# Designing a minibinder against adenylate kinase

The target is adenylate kinase from Pseudomonas.

Target sequence: MDLRRTLIIGNSGSGKSWLASRMARSLKVPWIDLDRIHWLSDKHSIPRPGSHVLALARVAADEERWVIEGVYGWIISEIIHRATTLIWLCVEDQECVANIRQRETKDDDRLLAMLEWAASYRSREGDSGYAGHRRLFNGFGGSKIQLAGRDEMAGLICSLRQT

Starting binder sequence: VPSREELREALDEIREAFEDGEYDLKELVEKQEEKFGGNPFFQAILRLMLAVLDDADDDDDDENVRIQFKPLVRMFEKYLEQQ

Every structure and every effect on binding described here is predicted by computer, not measured.

## Contacts along binder helices 3 and 4

What is your call on mutating binder Arg47 to Met and Leu72 to Trp: keep, cut or indifferent? Cut; predicted binding worsens against the template, meaning the best design so far, here the starting one. Arg47 forms a salt bridge with target Asp42, whereas uncharged Met only grazes target Leu40 and Arg48. Trp72 meets target Ile32 more fully than Leu does, but binder Asn64 and Pro71 lose touch with target Arg25 and Glu63, respectively. The added packing apparently cannot repay these losses.

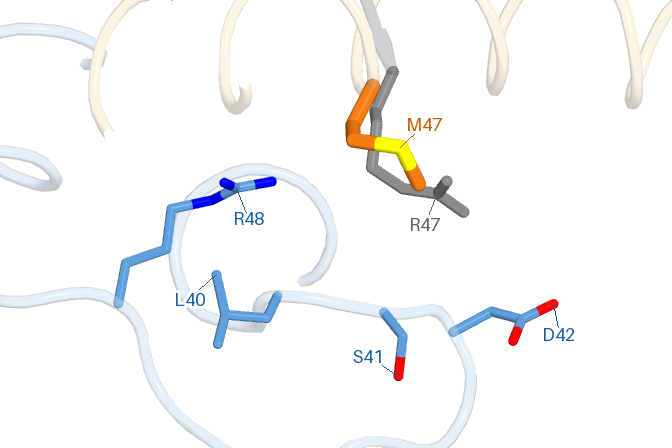
Binder Arg47 to Met near target Leu40, Asp42 and Arg48, with the old side chain gray, the new one orange and target residues blue. The close-ups each come from a single predicted structure, whose polar contacts are dashed; only those that persist from model to model count as bonds in the text.

Can a candidate with Ala44 to Gln and Met75 to Glu out-bind the template? No, it is predicted to fall far short. In the template, Ala44 fits against target Arg48 and Leu56, and Met75 covers target Val59 and Ala60. The candidate has no reliable placement on the target, so crowding at 44 and a charge against nonpolar surface at 75 are only possible causes.

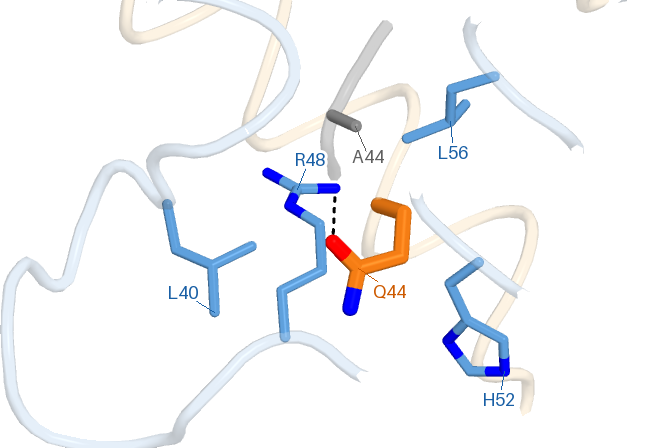
Binder Ala44 to Gln, with target Leu40, Arg48, His52 and Leu56.

What should we expect from Arg47 to Lys with Met75 to Glu? Probably greatly diminished binding. Again, no trustworthy complex emerges. Lys retains the positive charge that faces target Asp42, so suspicion falls on Glu75, shared with the previous candidate: a carboxylate is costly to bury against target Val59 and Ala60. Neither candidate isolates it, however.

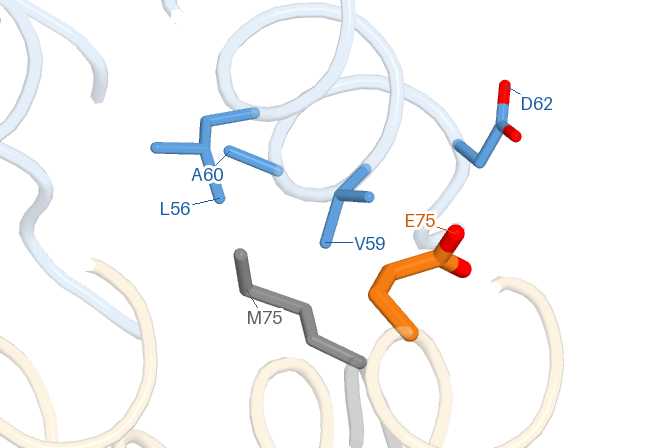
Binder Met75 to Glu, with target Leu56, Val59, Ala60 and Asp62.

Suppose Gln68 to Ile and Arg74 to Ile are present. Does this make a poorer binder? Yes, a much poorer one in the prediction. Gln68 hydrogen-bonds to the backbone of target Val29 and Trp31, and Arg74 forms a salt bridge with target Glu63. Ile can do neither job, which may be why the candidate finds no dependable bound position.

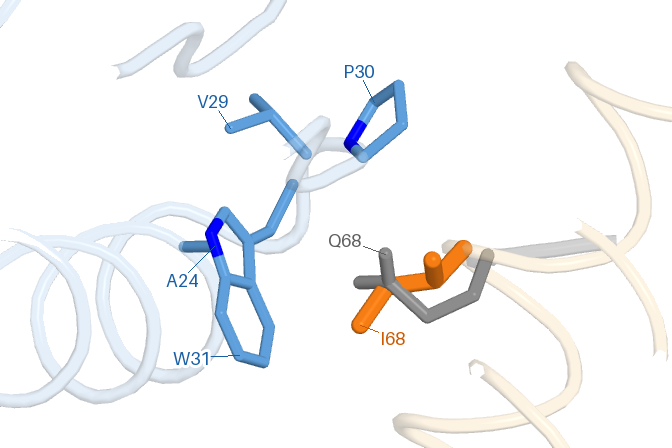
Binder Gln68 to Ile, with target Val29, Pro30 and Trp31.

Where does a candidate with Glu63 to Phe and Lys78 to Arg stand relative to the template? Far behind in computed binding. Binder Phe63 touches target Lys28 but gives up the salt bridge to it. Arg78 still pairs with the target's own Glu63, but lacks the lysine's bridge to target Asp62 and its contact with Val59. Binder Ala44 also loses target Arg48, while binder Arg47 comes near that positive charge. Poorer charge matching is a likely contributor.

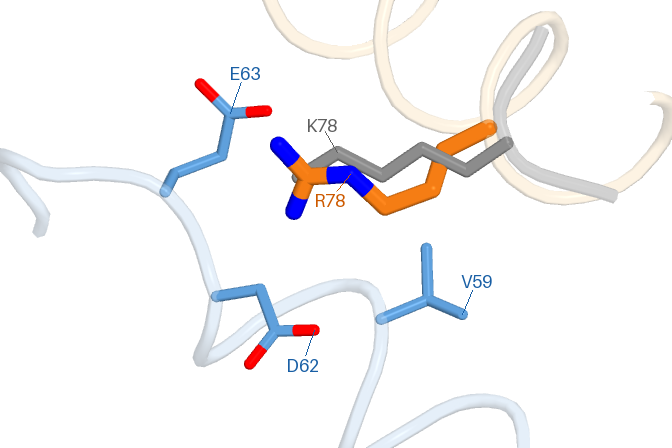
Binder Lys78 to Arg, with target Val59, Asp62 and Glu63.

If we mutate binder Glu63 to Thr and Pro71 to Glu, do we lose affinity? Yes, predicted affinity falls sharply. The complex is too uncertain for new contacts to be read. Thr cannot keep the salt bridge to target Lys28, and Glu71 brings an acid to where Pro rests against target Pro30 and Glu63, so repulsion from the latter is plausible.

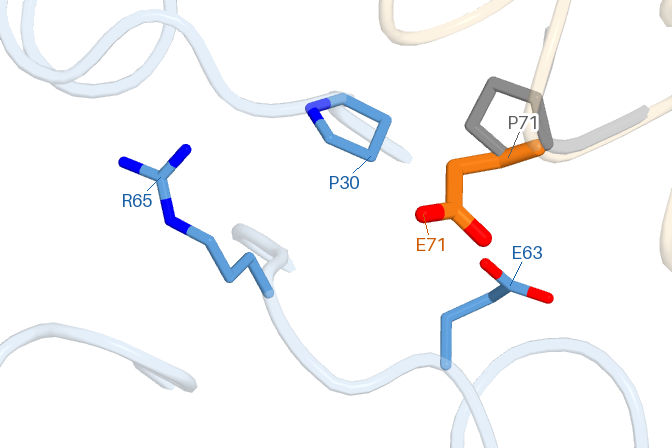
Binder Pro71 to Glu, laid onto the template's pose, with target Pro30, Glu63 and Arg65.

Is Gln68 to Asn one to keep, one to cut, or neither? One to cut; modelled binding worsens. Asn is an amide like Gln, but one carbon shorter. It holds the hydrogen bond to the backbone of target Trp31 while losing the bond to Val29 and the contact with Pro30, suggesting that it reaches too little of this loop in the present template.

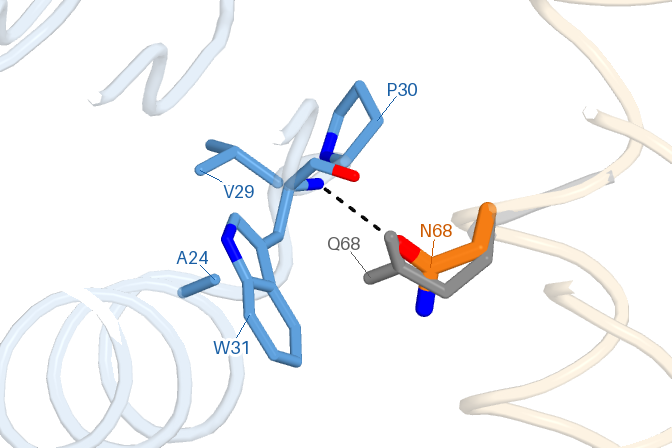
Binder Gln68 to Asn, with target Ala24, Val29, Pro30 and Trp31.

## Helix 3 and the stretch leading into helix 4

Can Pro40 to His with Asn64 to Phe out-bind the template? No, the prediction is a tie, and the template stays. His40 keeps the contact with target His52, adds one with Pro49 and makes a backbone hydrogen bond to Arg48. Phe64 touches target Ala24 as well as Arg25. These gains may be offset elsewhere: binder Lys78 loses its bridge to target Asp62, and binder Arg47, now touching target Ser41, nears the like charge of target Arg48.

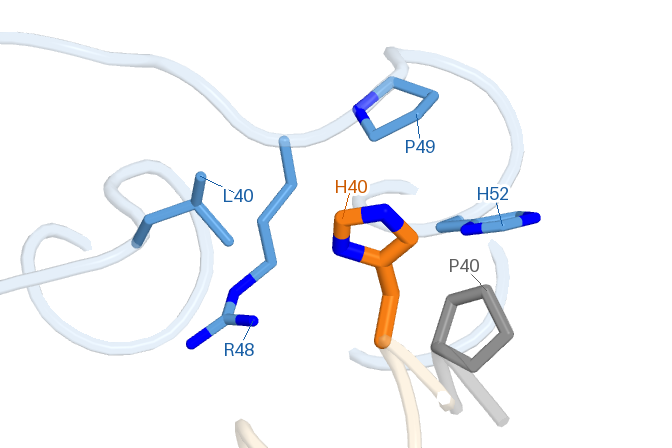
Binder Pro40 to His, with target Arg48, Pro49 and His52.

What is the expected outcome of Gln43 to Phe? Probably diminished binding. Gln43 hydrogen-bonds to target Arg48, which the Phe ring hardly reaches. As this is the only mutation, the result points to the value of a polar partner for that arginine.

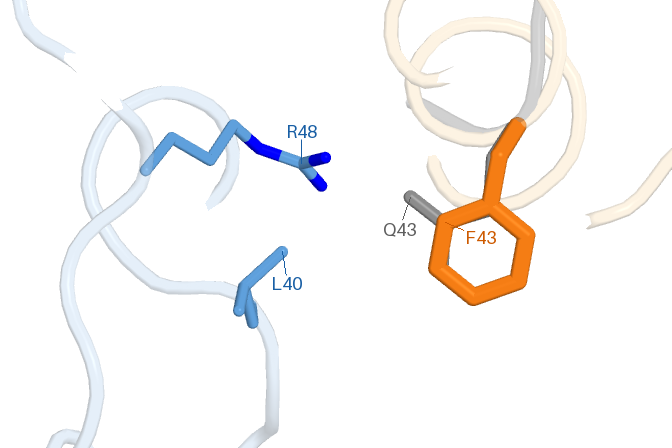
Binder Gln43 to Phe, with target Leu40 and Arg48.

Suppose the binder carries Ala51 to Tyr and Ile67 to Met. Is it a poorer binder? Yes, it is predicted to be. Tyr51 retains the contact with target Arg36 and also reaches Asp42, hydrogen-bonding to its backbone. Met67 covers target Lys28, Val29 and Pro30 just as Ile does. Binder Asn64 loses target Arg25, but the contacts do not clearly explain the decline.

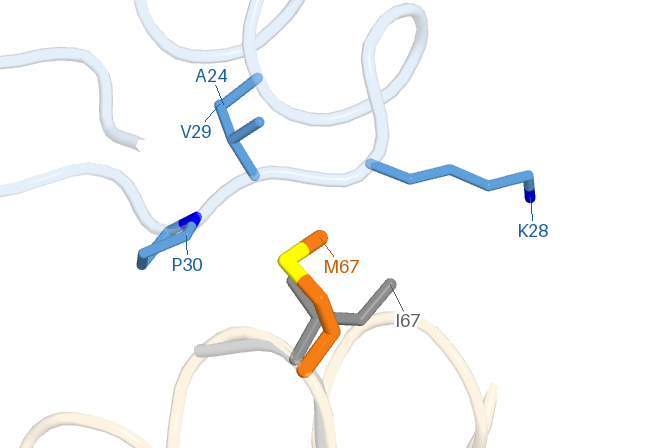
Binder Ile67 to Met, with target Lys28, Val29 and Pro30.

Where does Asp60 to Ser leave the binder relative to the template? Level in predicted binding, so the mutation is not adopted. Neither side chain at this loop position makes a lasting contact with the target. Binder Arg47 again approaches target Arg48, with no evident net cost.

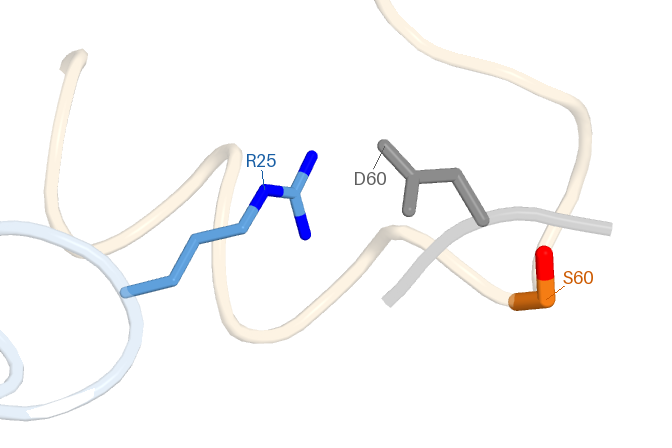
Binder Asp60 to Ser, with target Arg25.

## Around target Arg48 and Pro30

Do we lose affinity with Gln43 to Ala and Gln68 to His? Yes, computed affinity drops steeply. Ala cannot hydrogen-bond to target Arg48, and a His ring may fit the backbone of target Val29 and Trp31 less well than an amide. With two mutations and no credible bound structure, their shares of the loss are unknown.

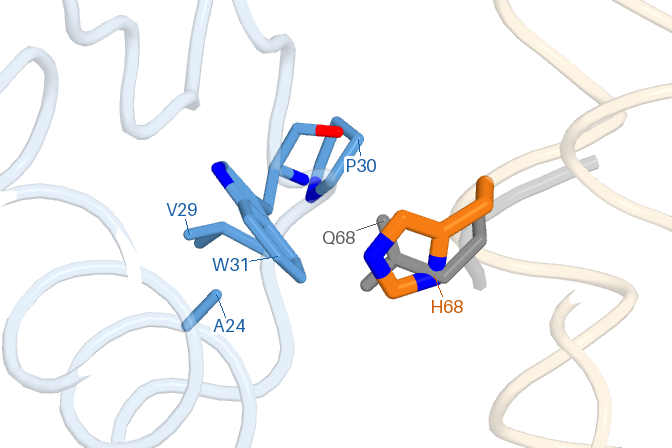
Binder Gln68 to His, with target Val29, Pro30 and Trp31.

Keep, cut or indifferent: what about Ala44 to Glu with Arg47 to Asn? Cut; predicted binding is far worse. Glu44 gains a salt bridge to target Arg48 and touches Leu40, but gives up Leu56. Asn47 loses the bridge to target Asp42 and finds no stable partner. Although binder Met75 picks up target Leu56, binder Gln43 and Lys78 lose their bonds to target Arg48 and Glu63, respectively. The new salt bridge seems a poor trade for the established pairings.

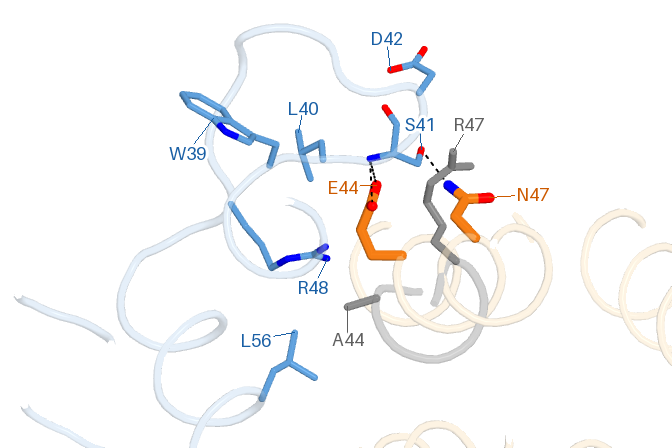
Binder Ala44 to Glu and Arg47 to Asn, with target Leu40, Asp42, Arg48 and Leu56.

Can a candidate with Pro40 to His and Pro71 to His out-bind the template? Yes, the prediction says it can, and it becomes the new template. Where Pro71 touches target Pro30 and Glu63, His71 also reaches Ile32 and Ala60 and hydrogen-bonds to the Ala60 backbone. His40 stays against target His52 and adds a backbone hydrogen bond to Arg48. Binder Gln68 now leans on target Trp31 and releases its bond to Val29. A ring that both packs and hydrogen-bonds plausibly suits position 71, though neither histidine is tested alone.

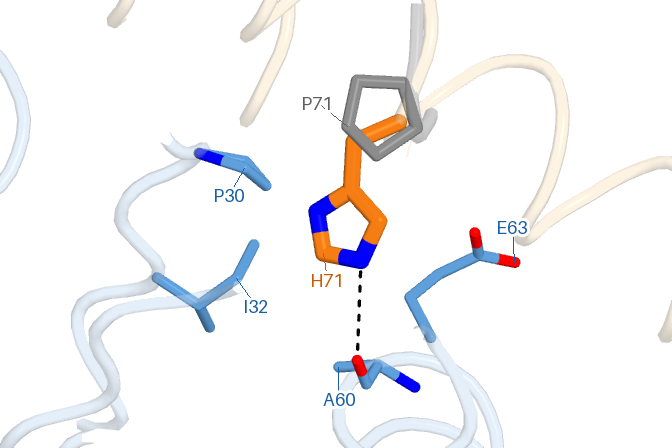
Binder Pro71 to His, with target Pro30, Ile32, Ala60 and Glu63.

What is the expected outcome of Gln68 to Asn on this template? Probably improved binding, and the mutation is carried forward. Asn68 keeps the contact with target Pro30 and the hydrogen bond to the Trp31 backbone, though it no longer packs against Trp31. Binder Lys78 gains packing against target Asp62. Earlier, this mutation costs the bond to target Val29; here that bond is already gone, so the shorter amide may have less to lose and may fit better near binder His71. A mutation's value can depend on the rest of the design.

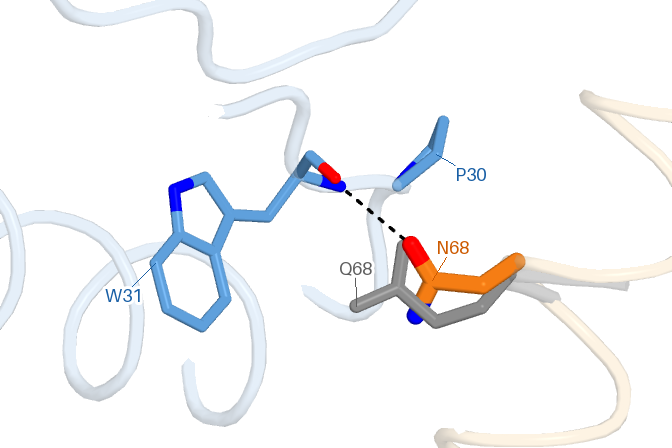
Binder Gln68 to Asn, with target Pro30 and Trp31.

## The whole interface

The best design carries Pro40 to His, Gln68 to Asn and Pro71 to His. Its predicted binding is far better than the starting binder's, and its interface is modelled with confidence.

Final binder sequence: VPSREELREALDEIREAFEDGEYDLKELVEKQEEKFGGNHFFQAILRLMLAVLDDADDDDDDENVRINFKHLVRMFEKYLEQQ

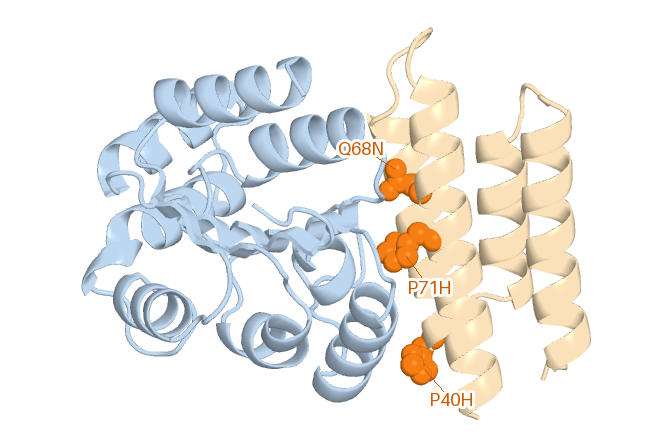
The final complex, with the target pale blue, the binder pale orange and the side chains that differ from the start as orange spheres.

The predictions favor nonpolar binder side chains against the target helix spanning Ala55 to Ala60: Phe41, a small Ala44 and Met75. At the target loop around Pro30, they favor binder Ile67 for packing and an amide at 68 to hydrogen-bond to the backbone of target Trp31. Binder histidines at 40 and 71, meeting target His52 and Ala60, are favored as a pair, and with them in place Asn is preferred to Gln at 68.

Around these, the favored design matches polar partners: binder Gln43 with target Arg48, binder Arg47 with target Asp42, binder Glu63 with target Lys28, and binder Arg74 and Lys78 with the target's acidic Asp62 and Glu63 patch.

The predictions disfavor Phe at binder position 43 and, on evidence from paired mutations only, acids at 71 or 75, larger polar residues at 44, loss of the amide at 68, and giving up salt bridges for extra bulk.